# Supplementary Note: Sequential substitutions in a nanobody against a Chromatiaceae PBP domain-containing protein

## Target, starting binder and site

The target is a PBP domain-containing protein from Chromatiaceae, a family of purple sulfur bacteria; the sequence used may be one domain of it.

Target sequence: MIVTPLLLPKRFFPTMARASWASRRPFRRILLCLAMTGGLAHGQEVIVNSDVHLDAIDRNFARLLITMRMPQWPDKRPVTVFVLPDNNPVHESFAKRVLEVYPYQLRRTWDRQVFSGTGQAPRQVANEQEMIERVSQTAGAVGYVSSPPDTDLVKVLEVEK

The binder is a nanobody of 125 residues, numbered sequentially along the chain.

Starting binder sequence: DVQLVESGGGLVQPGGSLRLSCAASGRTSSIYIMGWFRQAPGKEREFVVAILSGGYILDAVSLEGRFTISRDNAKNTVYLQINSLRPEDTAVYYCASLVRYRSSSDGGYDYYSYWGQGTLVTVSS

Predicted structure:
């Protein structure tokens, strides 16, 4: 069965981003440490352009971003989404572990939106190096990587469960 | 670059069935999605069903599975089977295709839509 997408970003702006502000200090450090230890094997990180003024989001907000249902950040700045190829192992792990969806579900959602005229597909990058480069160079950009980046060219956006 | 010709519309009774055809010509090897939309009088055009080049089918949940798409690759033709027809199914039915090319500039795809002229289906008691 095809999931009928609802165009949520136009009607509702989730306030969940503001709630994450209040609790960011201890949980952010704990999450970053877990992502860096390697022993947890779930180090995928959402990264954003440095102009994005959020520190954390919940999983539903992350799904809205990646499925192209959130066209604007809270400050009304446009969202630009970068993804790795569908068959890329980092993409598969990010989809399954961070978003809790399968890659084919993301692909089908994007294809339906493009064909029906109700949305757009994200932009594709070839690898994580290009992901970091494009996110750092594009205002309002969001993407992901397999481990915390070695650089401050991009900002990590924590995904709360 | 892609031309679509629909056929098979007409007048049918409620509860009946109808099969629409859409023949594609031109650069058909570049077609990524083919499918059907409809527009009832006074309403916005709505998505009905589509098939991807790999065979995966996209359909509208609200149509309760009464609309089935099939494809004949040898003829570059897709079919829309409409069963258990209701007066609410009265509409102009449009075939559409989405052609996809890889963009060289931004890592994404360039999409182009092509549309048929439509075929009228009238369901009346």
């Amino acid at each position: 069965m095809i999931v009928t997408p609802l165009l949520l970003p136009k009607r509702f702006f989730p306030t969940m981003a503001r709630a994450s502000w209040a609790s960011r200090r201890p949980f952010r450090r704990i999450l970053l440490c877990l992502a860096m230890t390697g022993g947890l094997a779930h180090g995928q990180e959402v990264i954003v352009n440095s102009d994005v003024h959020l520190d954390a989001i919940d999983r539903n907000f992350a799904r809205l971003l990646i499925t192209m249902r959130m066209p604007q950040w809270p400050d009304k700045r446009p969202v630009t989404v970068f993804v790795l190829p569908d068959n890329n192992p980092v993409h598969e792990s990010f989809a399954k572990r961070v978003l809790e969806v399968y890659p084919y579900q993301l692909r089908r959602t994007w294809d339906r939106q493009v064909f029906s005229g109700t949305g757009q597909a994200p932009r594709q990058v070839a690898n994580e190096q290009e992901m970091i480069e494009r996110v750092s160079q594009t205002a309002g950009a969001v993407g992901y990587v397999s481990s915390p980046p070695d650089t401050d060219l991009v900002k990590v956006l924590e995904v709360e469960k | 670059d892609v031309q679509l010709v629909e056929s098979g519309g007409g007048l049918v009774q409620p509860g009946g069935s109808l099969r629409l055809s859409c023949a594609a010509s031109g650069r058909t090897s570049s077609i990524y999605i083919m499918g059907w939309f409809r527009q009832a009088p006074g309403k916005e055009r709505e998505f009905v069903v589509a098939i991807l080049s790999g065979g995966y089918i996209l359909d509208a949940v609200s149509l309760e599975g009464r609309f089935t798409i099939s494809r004949d690759n040898a003829k570059n033709t897709v079919y829309l089977q409409i069963n258990s027809l209701r007066p609410e199914d009265t509409a102009v039915y449009y075939c559409a295709s989405l052609v996809r090319y890889r963009s060289s500039s931004d890592g994404g795809y360039d999409y182009y839509s092509y549309w048929g002229q439509g075929t009228l289906v009238t369901v009346s008691s």

The site is mostly helical. Y104, R107, R108, D111, R112, V114, F115, S116 and R134 of the target lie in helices, and A121, R123 and Q124 in loops. It combines a strongly basic surface, a single acid (D111) and an apolar patch around V114 and F115. In the starting model, binder residues I33, F37, F47, A50, A96 and L98 met F115, Y32 hydrogen-bonded to D111, and Y56 and L58 lay against R108.

Nothing described here was made or assayed: structures and outcomes alike are computed, and all binding effects are predictions. Each round was compared with the current lead, which at first was the starting binder.

## Round 1: Y111L

Y111, in CDR3, rested against V114 of the target. Leucine replaced it, exchanging an aromatic ring for a smaller aliphatic chain. The variant was inferior by the score, and the lead was unchanged. No reliable pose was predicted, so its contacts cannot be read. Loss of the ring's apolar surface beside V114 is a plausible cause.

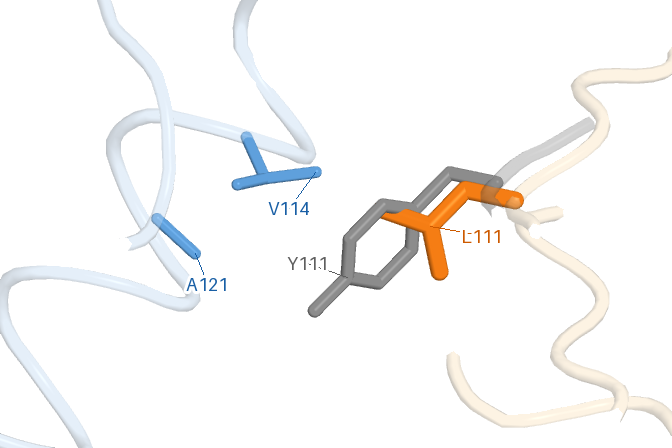
Y111L laid onto the earlier pose, with the old side chain gray, the new one orange, and target residues V114 and A121 blue. Each close-up shows one of several predicted models, with close polar atoms joined by dashes; the text counts only contacts that most of the models share.

## Round 2: I33L and D106K

I33, in CDR1, sat against F115, while D106, in CDR3, hydrogen-bonded to R134 through its backbone. The substitutions were leucine at 33 and lysine at 106. Predicted affinity decreased, and the lead stayed in place. The model gave no dependable pose. Lysine would bring positive charge towards R134, which may have been unfavorable, but the two changes cannot be separated.

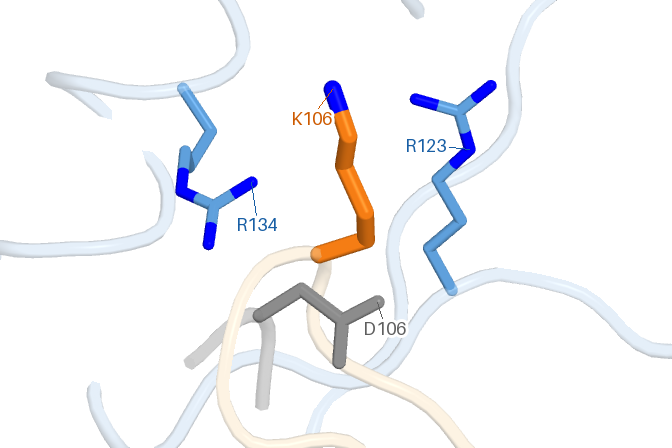
Close-up of D106K with target residues R123 and R134.

## Round 3: G108D and D110I

Neither G108 nor D110, both in CDR3, had a steady contact with the target. The first became aspartate and the second isoleucine. The double variant was superior by the score and became the current lead. In a shifted pose, D108 formed a salt bridge with R134, though the backbone hydrogen bond from D106 was lost. I110 still had no steady contact. An acid facing a basic surface probably helped, but the share due to D110I is unknown.

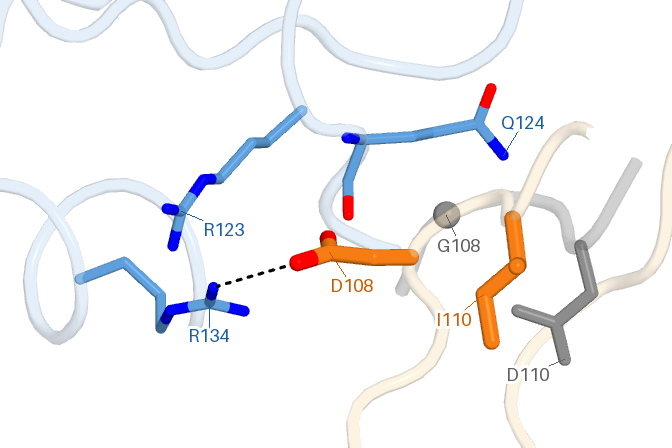
Close-up of G108D and D110I with target residues R123, Q124 and R134.

## Round 4: Y56W and D106S

In the new lead, Y56 of CDR2 both hydrogen-bonded to R108 and lay against it; D106 was only marginally near E130 and R134. Tryptophan was placed at 56 and serine at 106. Predicted affinity was essentially unchanged, and the lead was retained. W56 kept its contact with R108 without the hydrogen bond, S106 had no steady contact, and L52 lost D111 as the pose shifted. The large aromatic surface kept at 56 may have offset these losses.

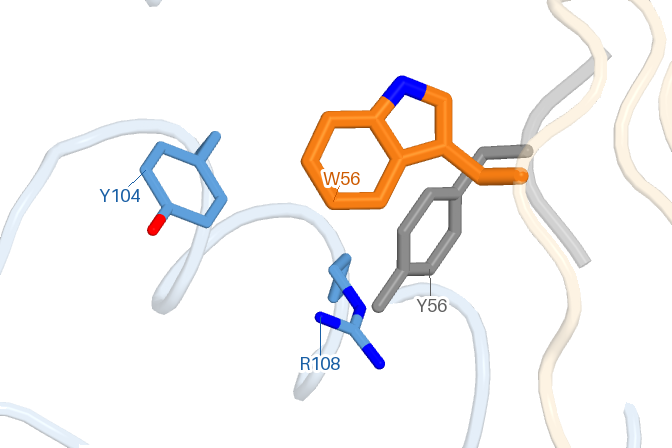
Close-up of Y56W with target residues Y104 and R108.

## Round 5: G54Y

G54, in CDR2, made no steady contact and has no side chain to offer. Tyrosine was introduced there. By the score the variant was level with the lead, which was kept. The pose shifted, and Y54 came only loosely near R107 and D111. Such slight contact probably added little.

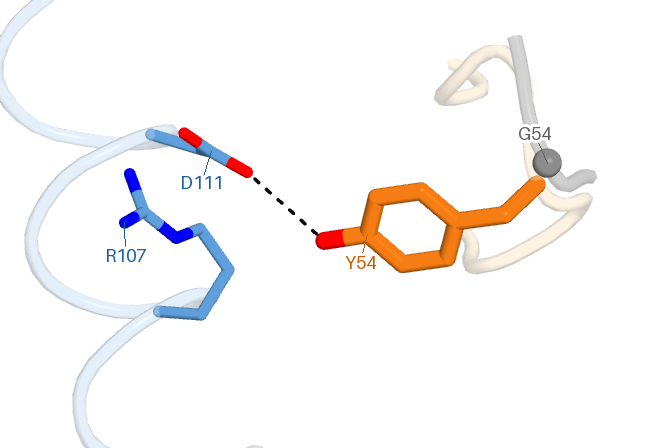
Close-up of G54Y with target residues R107 and D111.

## Round 6: S113T

S113, late in CDR3, had fleeting contact with T4 and P5 of the target. Threonine added one methyl group while keeping the hydroxyl. The score did not distinguish the two designs, and the lead stood. T113 had no steady contact in a shifted pose. A small change at the interface's edge would be expected to matter little.

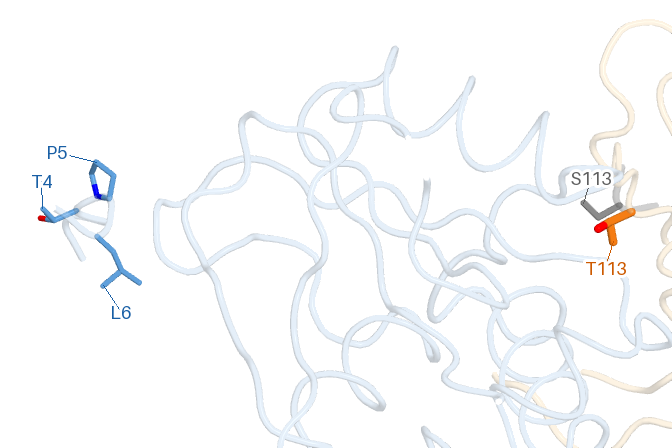
Close-up of S113T with target residues T4, P5 and L6.

## Round 7: L52W and Y56V

L52, in CDR2, sat against D111, and Y56 made its hydrogen bond and side-chain contact with R108. Tryptophan went in at 52 and valine at 56. The pair was inferior by the score, leaving the lead as it was. No trustworthy pose emerged. Valine cannot supply tyrosine's hydroxyl or ring to R108, a likely handicap, though L52W may have contributed too.

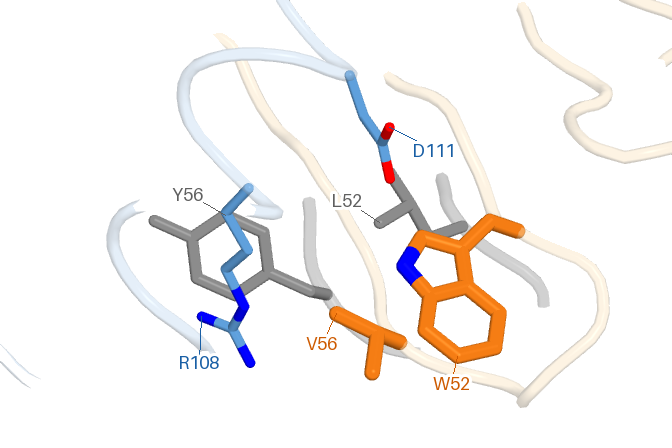
Close-up of L52W and Y56V with target residues R108 and D111.

## Round 8: A96G

A96, in CDR3, placed its methyl group against F115. Glycine removed that group. Predicted affinity decreased sharply, and the lead was kept. The pose could not be predicted with confidence. Glycine offers F115 no side chain and makes the loop more flexible, either of which could explain the drop.

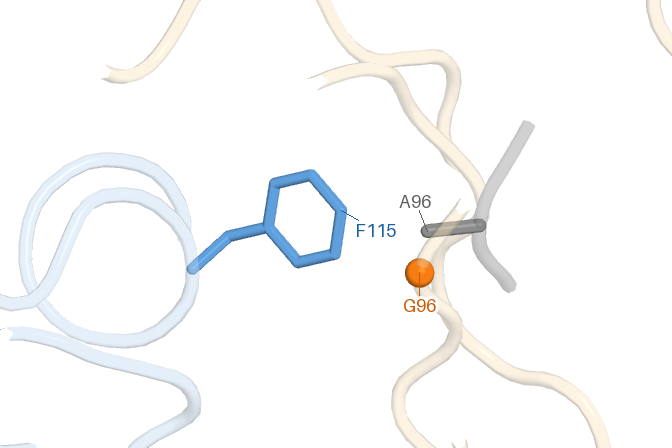
Close-up of A96G with target residue F115.

## Round 9: L52N and S53T

L52 contacted D111, whereas its neighbor S53 had no steady contact. Asparagine replaced the leucine and threonine the serine. This variant was far superior by the score and became the current lead. N52 hydrogen-bonded to D111; T53 remained without steady contact. The pose also shifted, giving Y32 a hydrogen bond to R107 and Y56 contacts with Y104 and R107. A polar amide probably suits the acid better than leucine does, but the gain belongs to the pair.

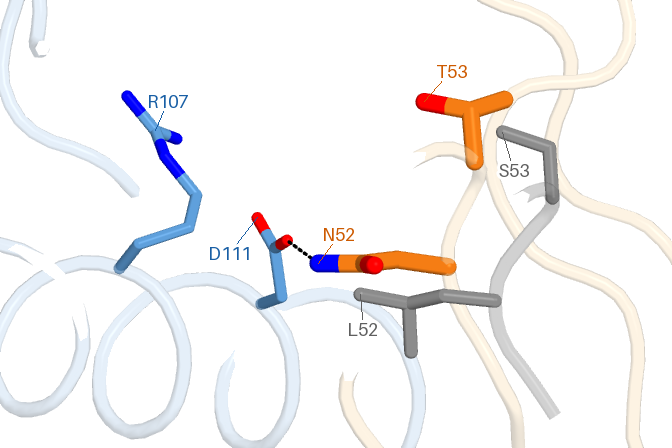
Close-up of L52N and S53T with target residues R107 and D111.

## Round 10: Y32K and I33A

Y32 now hydrogen-bonded to both R107 and D111 and lay against D111, while I33 touched D111 and F115. Lysine was substituted at 32 and alanine at 33. Predicted affinity fell by a wide margin, so the lead did not change. There was no reliable pose. Lysine could attract D111 but would repel R107, and alanine offers F115 less apolar surface; which mattered more is unresolved.

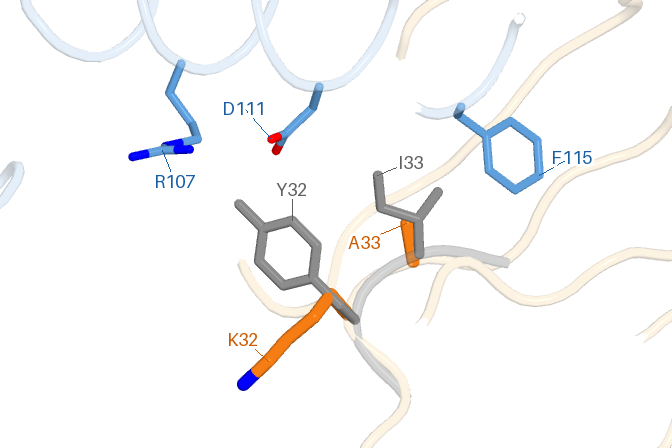
Y32K and I33A laid onto the earlier pose, with target residues R107, D111 and F115.

## Round 11: G54Y

The substitution from round 5 was repeated beside N52 and T53. G54 again had no steady contact before the change to tyrosine. This time the variant was superior by the score and became the current lead. Y54 lay firmly against R107. An aromatic ring can pair well with an arginine side chain, and here, unlike in round 5, the contact was substantial.

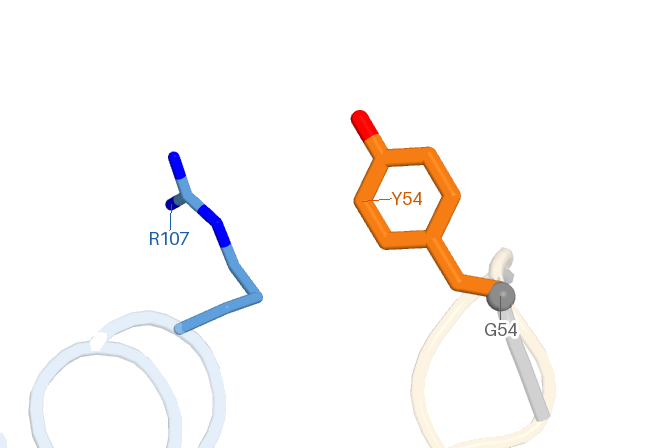
Close-up of G54Y with target residue R107.

## Round 12: L58E

L58, in CDR2, contacted R108, D111 and R112. Glutamate put a negative charge at this position. The result was far inferior by the score, and the lead remained. E58 did form salt bridges with R108 and R112, but the pose shifted, and both the Y32 hydrogen bond to R107 and the Y54 contact with R107 disappeared. The new charge pairs apparently did not repay those losses.

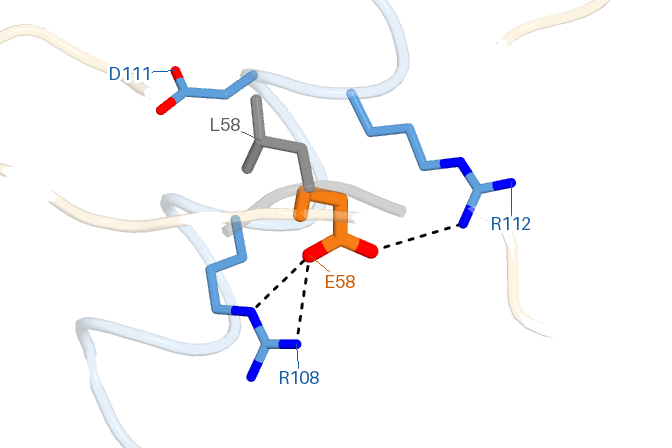
Close-up of L58E with target residues R108, D111 and R112.

## Round 13: I33L and Y56D

I33 touched D111 and F115; Y56 covered Y104, R107 and R108. Leucine was placed at 33 and aspartate at 56. Predicted affinity decreased greatly, and the lead was unaltered. L33 kept both contacts, but D56 had none that were steady, and the hydrogen bonds from Y32 to R107 and from N52 to D111 were lost, as was Y54's contact with R107. Aspartate lacks the ring that spanned these residues, the likelier source of the damage.

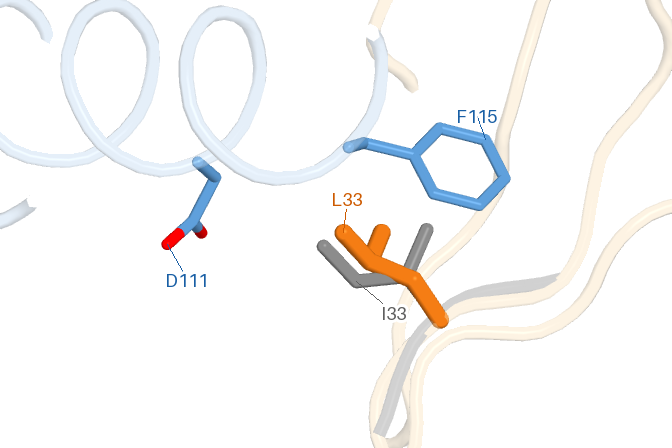
I33L on the new pose, overlaid with the old binder, with target residues D111 and F115.

## Round 14: Y56W and L98Y

Y56 lay across Y104, R107 and R108, and L98 of CDR3 sat against F115. The substitutions were tryptophan at 56 and tyrosine at 98. The variant was inferior by the score, and the lead held. Yet W56 kept all three contacts, while Y98 touched V114 and F115 and hydrogen-bonded to the backbone of F115. The contacts do not explain the result.

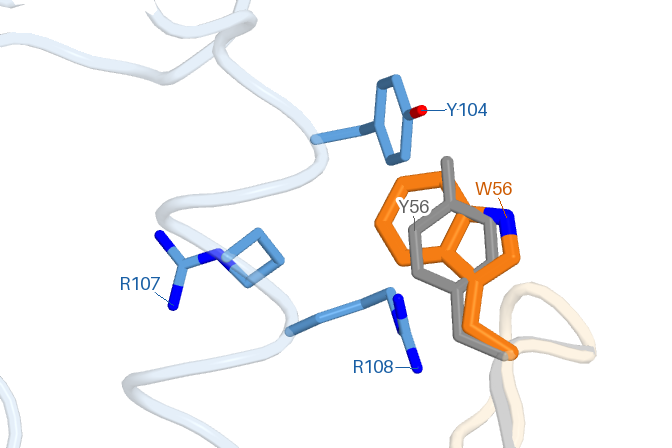
Y56W on the new pose, overlaid with the old binder, with target residues Y104, R107 and R108.

## Round 15: A96I

A96 met F115 through its small methyl group. Isoleucine enlarged that apolar side chain. No meaningful change in predicted affinity followed, and the lead was retained. I96 still met F115, D106 regained its backbone hydrogen bond to R134, and Y111 reached A121. The site seems to accommodate the bulk, although the added contacts brought no predicted benefit.

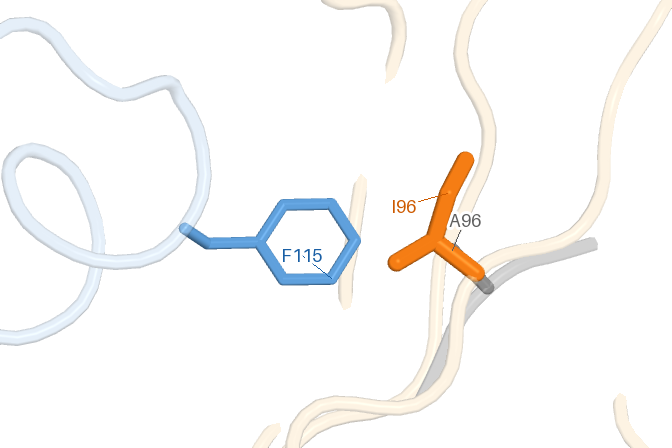
Close-up of A96I with target residue F115.

## Round 16: Y32N and S97I

Y32 held its hydrogen bonds to R107 and D111, and S97 of CDR3 was marginally near F115. Asparagine replaced the tyrosine and isoleucine the serine. The pair was far inferior by the score, so the lead stayed. The binder adopted a different pose, with N32 grazing K161 and I97 grazing N60. Asparagine lacks tyrosine's ring and reach, which may have weakened the original placement, but S97I cannot be excluded.

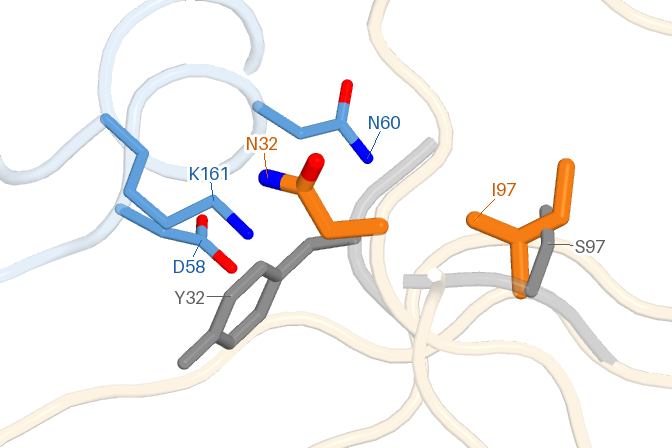
Y32N and S97I on the new pose, overlaid with the old binder, with target residues D58, N60 and K161.

## Round 17: V99L

V99, in CDR3, had no steady contact with the target. Leucine lengthened the side chain slightly. The score was practically the same, and the lead was kept. L99 made no steady contact either, consistent with a position of little direct influence.

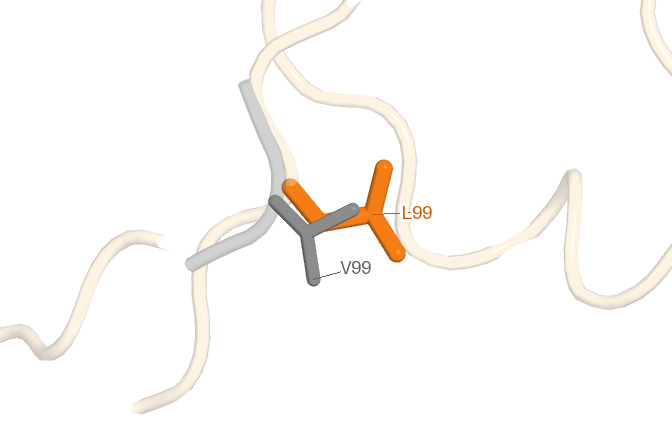
Close-up of V99L, with no target residue near enough to be drawn.

## Round 18: G35L and L98E

G35, in CDR1, came marginally near F115, and L98 sat squarely against it. Leucine was introduced at 35 and glutamate at 98. Predicted affinity dropped steeply, and the lead was unchanged. No pose could be trusted. A charged side chain is poorly suited to the apolar surface of F115, though the bulk added at 35 could also have done harm.

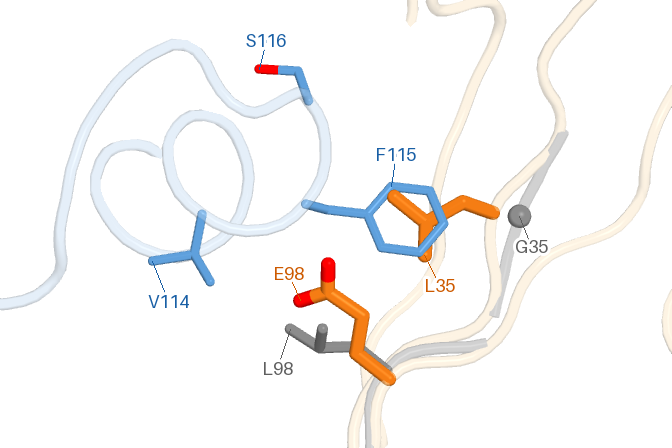
G35L and L98E laid onto the earlier pose, with target residues V114, F115 and S116.

## Final design

The lead from round 11 was the overall best, far superior to the starting binder by the score. It carries G108D, D110I, L52N, S53T and G54Y.

Final binder sequence: DVQLVESGGGLVQPGGSLRLSCAASGRTSSIYIMGWFRQAPGKEREFVVAINTYGYILDAVSLEGRFTISRDNAKNTVYLQINSLRPEDTAVYYCASLVRYRSSSDGDYIYYSYWGQGTLVTVSS

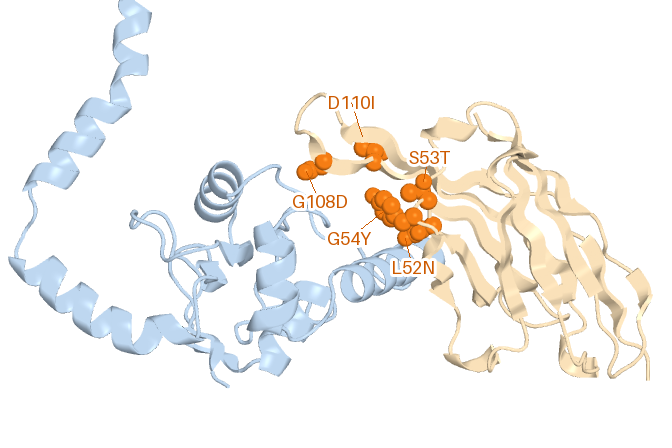
The whole final complex, with the target pale blue, the binder pale orange, and side chains that differ from the start as orange spheres.

## What this target wants from a binder

The predictions favor an apolar core over F115, built by I33, F37, F47, A50, A96 and L98. Position 96 needs at least a methyl group: glycine was far inferior, while isoleucine was neutral. Charge at 98 is best avoided, although glutamate was tried only alongside G35L. Y111 should stay aromatic beside V114, since leucine was inferior.

Around D111 and the arginines, the predictions favor polar and aromatic side chains. Y32 bridges R107 and D111, and both variants that replaced it fell far behind, each with a second change. N52 suits D111, and Y54 suits R107 once N52 and T53 are present. At 56 a large aromatic is favored: valine and aspartate accompanied losses, while tryptophan was neutral in one pair and inferior in another.

Acids help only in the right place. D108, which reaches R123 and R134 in the final model, came with a gain, and D59 pairs with R108; glutamate at 58, however, cost more than its salt bridges returned, so L58 is better left apolar. R100 remains close to R107, a like-charge pairing that was never varied and may be a weakness.